# Fitting a minibinder to a Neisseriales acyl-CoA thioesterase

The binder covers a surface that runs from a charged stretch near the target's N-terminus, across a helix of mixed polar and nonpolar residues, to a largely hydrophobic patch. The target is an acyl-CoA thioesterase from Neisseriales, and the 91-residue minibinder meets it mainly through its strands and second helix. Structures and changes in binding are all computed by a model that judges predicted interfaces; none is measured.

Target sequence: MPAFLKPVEIRWSDIDANRHMRHSAYADLCTHARVEWLQATGFGADYFARHGFGPVLFKESTEYLREARLGDRLTVDVELLGASADAARWRFRQTMRRDDGVAVAVHEVAGAWLDLAARKLIAPPDAMQAAMATLPKCADFAELPAPRDKAAADA

Starting binder: MRRVPGSSSLQMYFKALDGSKLYVYLYLVEDEDGKIRVAPELENENRGKMYVDYKKDLEEALKEYSDLLSEEDRKKIVDYAKMLEFFNQFR

Here is the predicted structure of the unmutated complex.
């Protein structure tokens, strides 16, 4: 399956004093790509509000491989790095690439779906689980342990 | 007004109705009364930065630029803004 690809336009306001893209700009662009994927697969604001759940991030990291400069033509993708069997917990990897195919950054997030009212992790509705299953899996994809079974899986 | 610390932002690119490039940034700000709002920044390659009254309903404010933004694109921007606001509750 082709990866979900989002074109990225670098603005001058995304550039730091050394004429490099700001570190926070990488995270923001990757967040937008995930949100755009959600919207494109049918999960807009009304869906989340009606079902009373949303994402929470536990960890976010970026590896900078090459410089990105004003005028570079970039894309960012969304790939599934891990998920629990019920898709309550997830990890995404997103690679930002130049149009010559060179990766300039790799961004990873770990998080979960949270029920707003109960403030606890939940399996998302079946439609969301199905949408997540359509994402390309990373070569190093791993099923995440369920919270109750985490200690047994780690043993 | 000031940007909410640690909050996410959304950067969008649109081809405007006149064929020009239009960039839209959405981020969260806290106004002088402590209320959290989405602040839109619009920049068109031919007009530069364009004023948007963030205290106004966003959908209404974007209609002032209906010469650049289709109804479909304005609705997309509004939906992204609502998602940004809703997801802030999980921070």
């Amino acid at each position: 399956m082709p990866a979900f690809l989002k074109p990225v336009e670098i603005r001058w306001s995304d550039i730091d004093a050394n004429r490099h893209m700001r570190h926070s700009a990488y995270a923001d662009l990757c967040t937008h790509a995930r949100v755009e994927w959600l919207q494109a697969t049918g999960f807009g604001a009304d869906y989340f509000a009606r079902h009373g759940f949303g994402p929470v991030l536990f960890k976010e990291s970026t590896e900078y491989l090459r410089e990105a400069r004003l005028g570079d033509r970039l894309t960012v993708d969304v790939e599934l790095l891990g998920a629990s069997a019920d898709a309550a917990r997830w990890r995404f990897r997103q690679t930002m690439r130049r149009d010559d195919g060179v990766a300039v950054a790799v961004h990873e997030v770990a998080g979960a779906w949270l029920d707003l009212a109960a403030r606890k992790l939940i399996a998302p509705p079946d439609a969301m689980q199905a949408a997540m299953a359509t994402l390309p899996k990373c070569a190093d994809f791993a099923e995440l342990p369920a919270p109750r079974d985490k200690a047994a899986a780690d043993a | 007004m000031r940007r909410v610390p640690g909050s996410s932002s959304l950067q969008m690119y649109f081809k405007a109705l006149d064929g020009s490039k239009l960039y839209v940034y959405l981020y969260l700000v806290e106004d002088e009364d402590g209320k959290i709002r989405v602040a839109p920044e619009l920049e068109n390659e031919n007009r530069g930065k364009m004023y948007v009254d963030y205290k106004k309903d966003l959908e209404e404010a974007l209609k002032e630029y209906s010469d650049l933004l289709s109804e479909e694109d304005r609705k997309k921007i509004v939906d992204y803004a609502k998602m940004l606001e809703f997801f802030n509750q999980f921070r």

Each design is made from, and compared with, the parent, meaning the best design so far.

## 1. D79I+M83W

In the binder's second helix, Asp79 hydrogen-bonds to target Gln39 and the Ala45 backbone, while Met83 nestles among target Val35, Leu38, Gly44, Ala45 and Phe48. Computed binding goes down. Trp83 keeps methionine's neighbors and adds target Gln39, but Ile79 cannot make aspartate's hydrogen bonds, and binder Tyr80 loses its bond to Gln39. Lost polar contacts or crowding by the indole could be responsible.

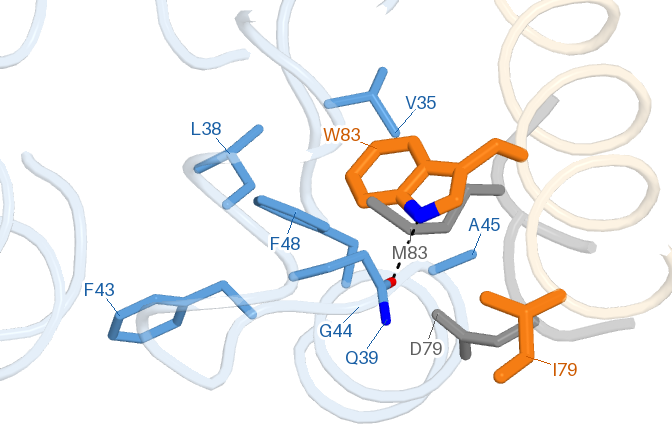
M83W and D79I near target Val35, Gln39 and Phe48, with old side chains gray, new ones orange and target residues blue. Only one of the repeated predictions is pictured each time, with dashes for its possible hydrogen bonds; a bond that most other predictions lack is treated as absent in the text.

## 2. L10I+Y13H+P40A

On the binder's first strand, Leu10 touches target His32 and Val35, and Tyr13 touches target Glu9. Binder Pro40 has no lasting partner on the target. Computed binding is about level, so the parent stays. Ile10 keeps the same neighbors, as suits a leucine isomer. His13 adds target Val8 and a hydrogen bond to the Glu9 backbone, without evident net benefit.

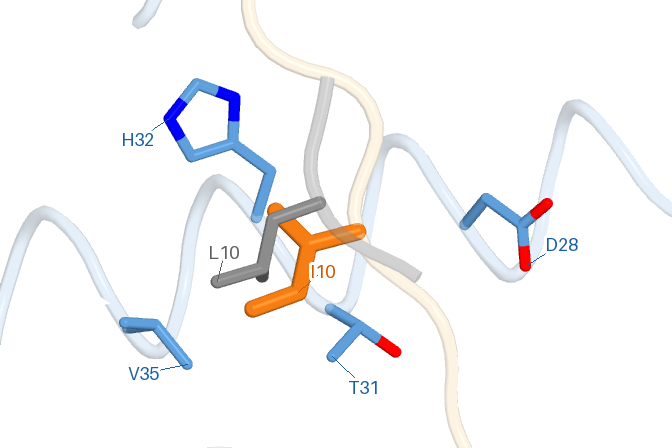
L10I beside target His32 and Val35.

## 3. D79Y+F87Y

Tyrosines replace binder Asp79, hydrogen-bonded to target Gln39 and Ala45, and binder Phe87, which rests against target Phe48 and Pro55. Computed binding goes down sharply, and the binder cannot be placed reliably. A bulky ring at 79 or a hydroxyl in the nonpolar surroundings of 87 might be at fault.

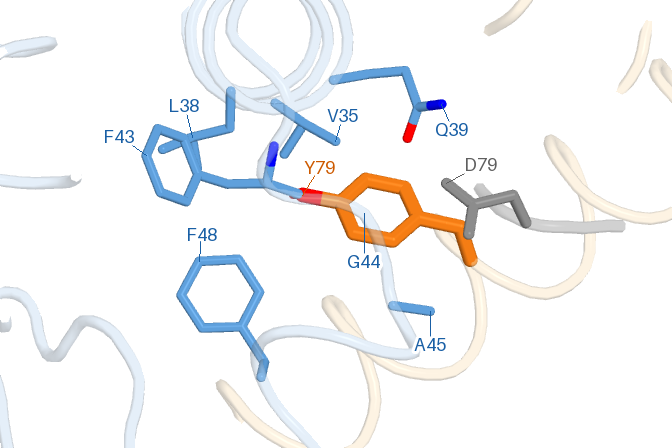
D79Y near target Gln39 and Ala45.

## 4. S9D+M12F+M83S

Binder Ser9, in a loop, hydrogen-bonds to target Asp28. Binder Met12 touches target His32, and Met83 fills the hollow between target Val35 and Phe48. Computed binding goes far down, with no dependable arrangement of the complex. Serine probably underfills that hollow, and Asp9 may repel Asp28, but the effects cannot be separated.

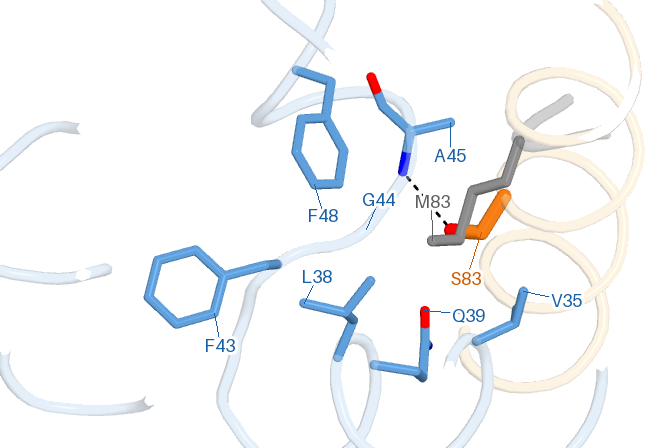
M83S among target Val35, Leu38 and Phe48.

## 5. M12F+F90I

Binder Met12 lies against target His32, and Phe90, at the end of the second helix, against target Phe53, Gly54, Leu114 and Leu116. This pair sends computed binding down. Phe12 still meets His32, whereas Ile90 trades Phe53 and Leu114 for target Pro55 and Val56, and binder Gln89 loses its contacts. The branched side chain seems to seat the helix end less well than a ring.

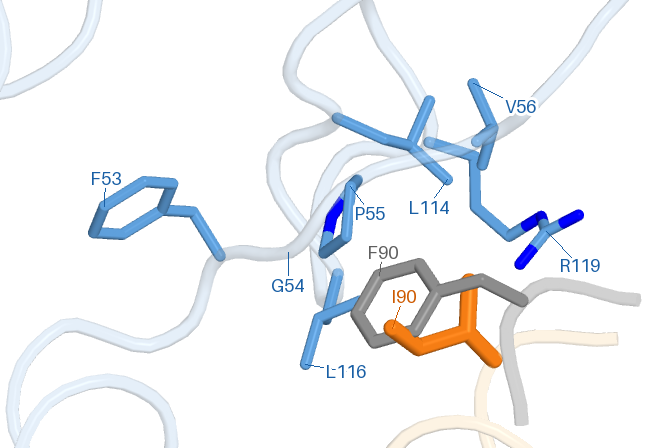
F90I with target Phe53, Val56, Leu114 and Leu116.

## 6. Y25A+E41D

Binder Tyr25, on the second strand, leans on target Arg11, which Glu41 on the binder's third strand only grazes. Computed binding hardly moves, and the parent is kept. Both new residues make only marginal contact with Arg11, suggesting that the tyrosine ring contributes little in this parent.

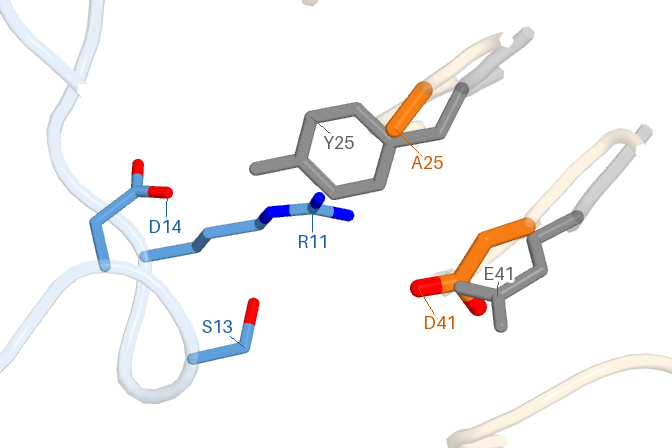
Y25A and E41D near target Arg11, Ser13 and Asp14.

## 7. K82V+M83F

Binder Lys82 just brushes target Ala45, while Met83 reaches in toward target Leu38 and Phe48. Computed binding goes down steeply, and the prediction leaves no trustworthy contacts to inspect. A rigid ring may not fit where flexible methionine does, and valine may also weaken the helix.

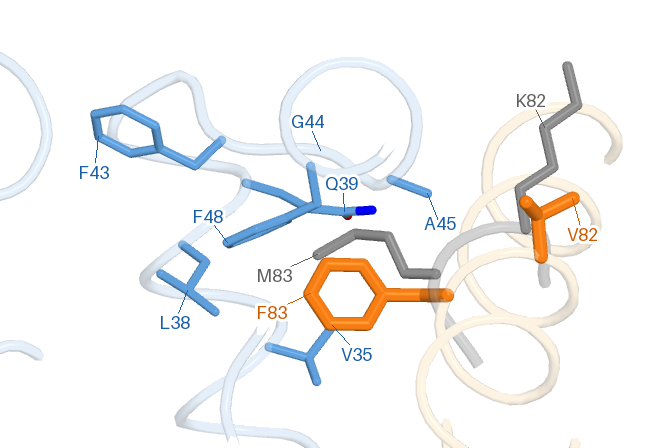
M83F and K82V by target Leu38, Ala45 and Phe48.

## 8. E85A+Q89K+F90I

Binder Glu85 makes no consistent contact, Gln89 touches target Leu116 and bonds through its backbone to target Arg119, and Phe90 sits by target Phe53 and Leu114. With these replacements, computed binding goes down. Lys89 scarcely reaches Arg119, and Ile90 again misses Phe53 and Leu114. The resemblance to design 5 casts suspicion on F90I without isolating it.

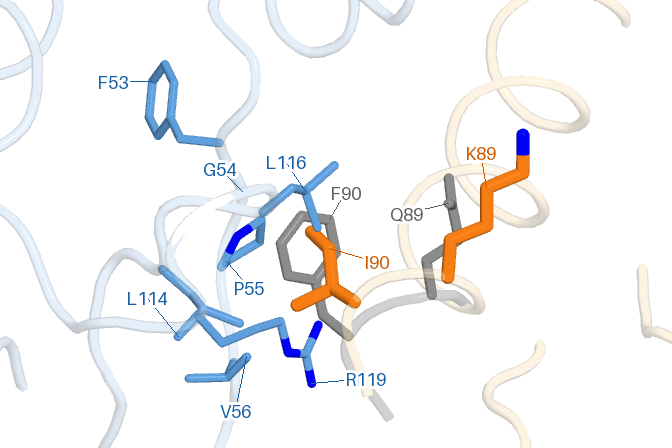
F90I and Q89K near target Phe53, Leu116 and Arg119.

## 9. S9A+Y23F

Each replacement removes a hydroxyl: one from binder Ser9, bonded to target Asp28, and one from second-strand Tyr23, which touches target Glu9 and Arg11. Computed binding goes up, and this design becomes the parent. Ala9 gives up the hydrogen bond, but Phe23 now spans target Glu9, Ile10, Arg11 and Trp12. The less polar ring may settle more closely along this loop, though either replacement could contribute.

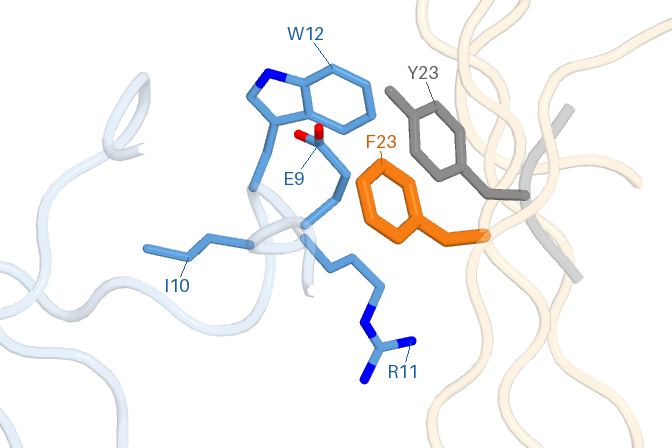
Y23F along target Glu9, Ile10, Arg11 and Trp12.

## 10. L10I+Y13H

In this parent, binder Leu10 contacts target Thr31 and His32, and binder Tyr13 contacts target Glu9. Computed binding goes down. Binder Ile10 exchanges Thr31 for target Val35, and His13 adds target Val8 without the hydrogen bond seen in design 2. These small differences do not clearly explain the loss.

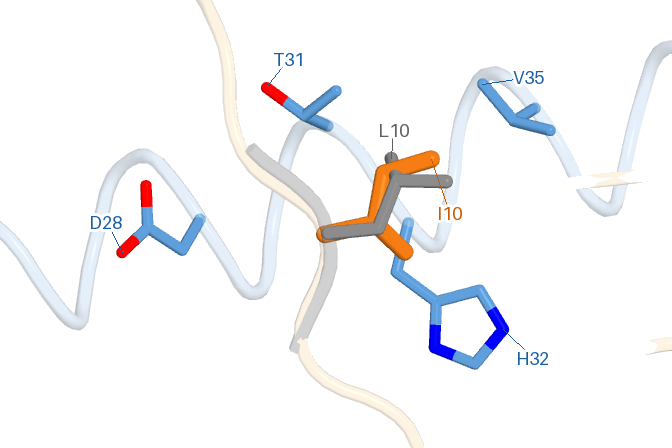
L10I near target Thr31, His32 and Val35.

## 11. Y80H+Q89K

Binder Tyr80 lies across His32, Val35, Glu36 and Gln39 of the target helix, hydrogen-bonding to Gln39. Binder Gln89 meets target Leu116 and Arg119. Computed binding goes up, and both replacements carry forward. His80 hydrogen-bonds to His32, Glu36 and Gln39, while Lys89 preserves glutamine's contacts. Imidazole can both donate and accept hydrogen bonds, which plausibly suits this polar face, although Y80H is not tested alone.

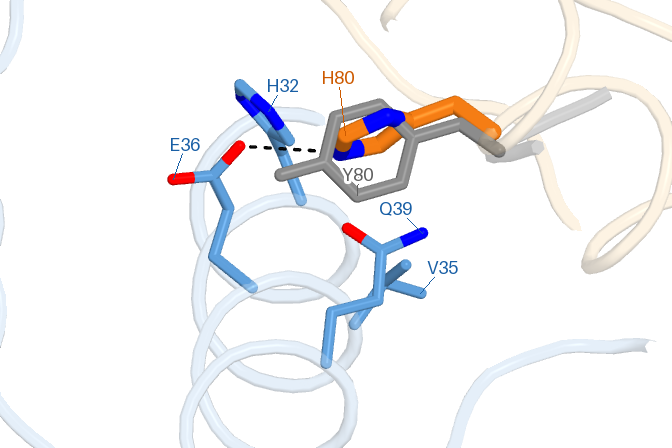
Y80H facing target His32, Glu36 and Gln39.

## 12. L10I+Q11V+Y13H

Binder Gln11 hydrogen-bonds to target Arg11 and Asp14, touches Leu29, and makes a backbone bond to His32. Nearby, binder Leu10 meets target Thr31, His32 and Val35, and Tyr13 meets target Glu9. Computed binding goes up, making this the new parent.

Val11 loses the side-chain bonds but retains the backbone bond and contact with Arg11 and Leu29. Binder His13 adds target Val8, and binder Arg3 regains a salt bridge to target Asp28. Valine's preference for strands may help. Because L10I+Y13H brings no gain earlier, Q11V is a likely contributor, but the parent also differs.

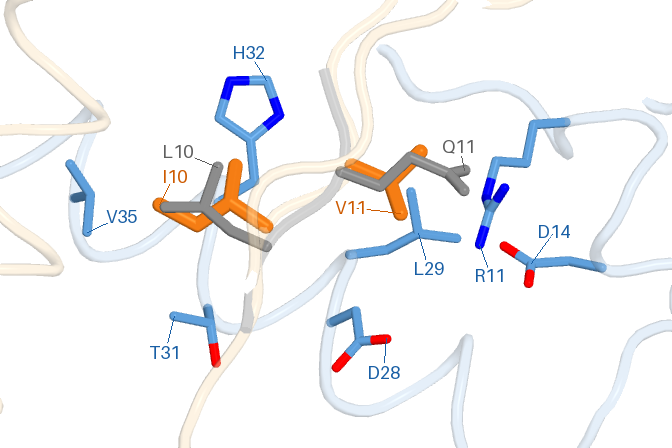
Q11V and L10I near target Arg11, Leu29 and His32.

## 13. Y25Q+M83Q

Glutamine replaces both binder Tyr25, beside target Arg11, and binder Met83, in the hollow lined by target Leu38 and Phe48. Computed binding goes down a long way. Gln25 hydrogen-bonds to target Arg11 and Asp28, and Gln83 to target Gln39 and the Phe43 backbone, but Gln83 lets go of Leu38 and Phe48. The new bonds apparently cannot repay the lost nonpolar contact.

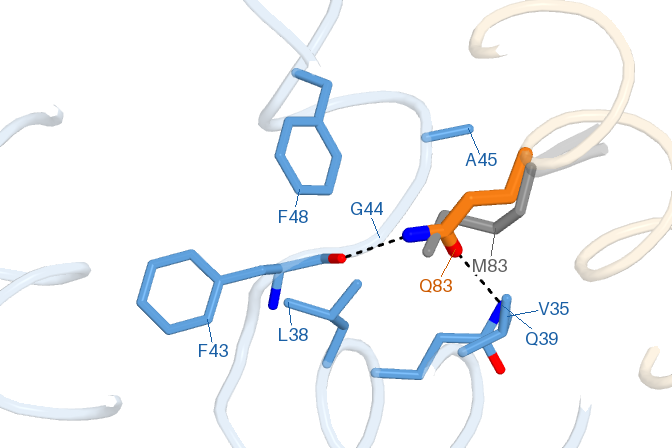
M83Q among target Leu38, Gln39, Phe43 and Phe48.

## 14. V11K+F23Y

Binder Val11 touches target Arg11 and Leu29, and binder Phe23 covers the target loop from Glu9 to Trp12. Here computed binding goes down heavily. Lys11 forms a salt bridge with target Asp14 but abandons valine's packing, and Tyr23 retains only Arg11. Close nonpolar contact seems worth more here than an added charge pair.

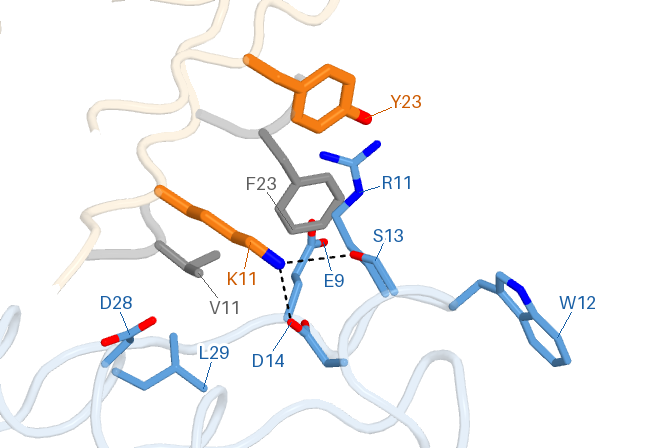
V11K and F23Y with target Arg11, Trp12, Asp14 and Leu29.

## 15. R3Y+F90N

Binder Arg3 pairs with target Asp28 from a loop, while Phe90 occupies the patch around target Phe53 and Leu114. Computed binding goes down markedly, and the binder shifts position. Tyr3 finds no stable partner, Asn90 touches only target Val56 and Leu114, and first-strand contacts loosen. Losing the salt bridge, the aromatic anchor or both may unseat the binder.

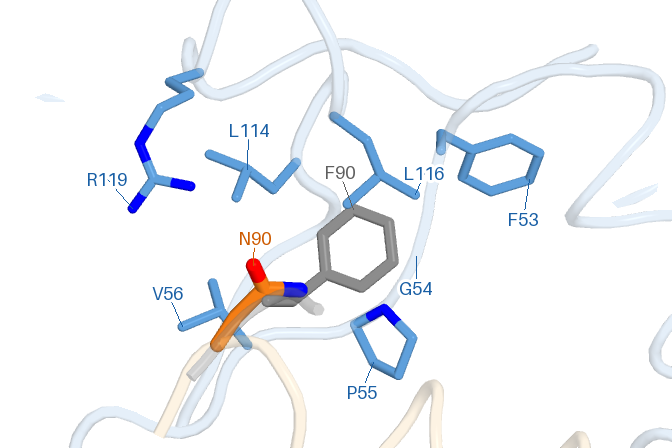
F90N near target Phe53, Val56 and Leu114.

## 16. Y25E+F90V

Binder Tyr25 rests on target Arg11, and Phe90 on target Phe53, Gly54, Leu114 and Leu116. Computed binding goes down by a wide margin. Glu25 forms a salt bridge with Arg11 but sits near the like charge of target Asp28, which loses its pairing with binder Arg3. Val90 misses Phe53 and Leu116. Repulsion and an underfilled patch are both plausible causes.

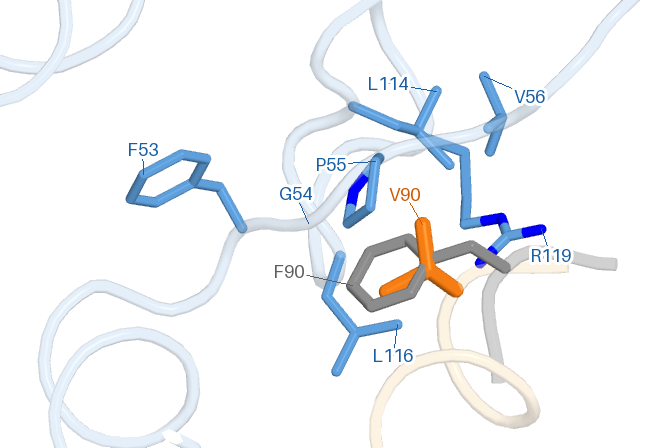
F90V beside target Phe53, Leu114 and Leu116.

## What this target wants from a binder

The best is design 12, which carries S9A+L10I+Q11V+Y13H+Y23F+Y80H+Q89K. Its computed binding is far above the start's, and its interface is predicted with confidence.

Final binder: MRRVPGSSAIVMHFKALDGSKLFVYLYLVEDEDGKIRVAPELENENRGKMYVDYKKDLEEALKEYSDLLSEEDRKKIVDHAKMLEFFNKFR

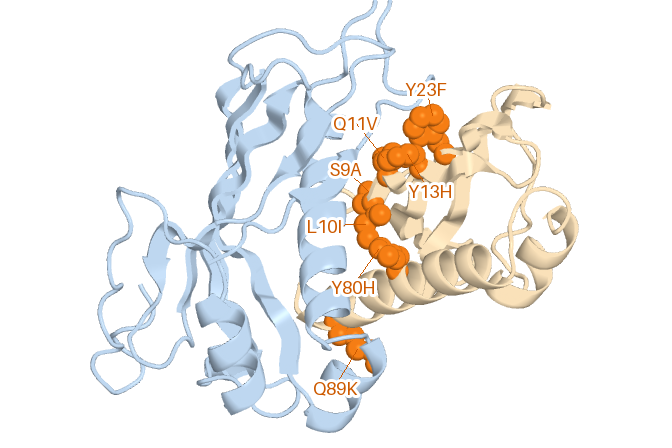
The final complex, with the target pale blue, the binder pale orange and side chains that differ from the start as orange spheres.

On the binder's second helix, the predictions favor flexible, nonpolar Met83 against target Leu38 and Phe48, and aromatic Phe90 against target Phe53 and Leu114, with binder Phe86 and Phe87 between them. Binder His80 appears to suit the polar face formed by target His32, Glu36 and Gln39.

On the strands, they favor compact, nonpolar Val11 by target Leu29 and hydroxyl-free Phe23 along the target's N-terminal loop. Salt bridges surround these contacts, joining binder Arg3 to target Asp28, binder Lys21 to target Glu9, and binder Glu41 and Glu43 to target Arg11.

The predictions disfavor rings or polar side chains at binder position 83, smaller residues at 90, lysine at 11, acidic residues near target Asp28, and bulky replacements for binder Asp79. Since every design changes several residues at once, each preference remains an inference.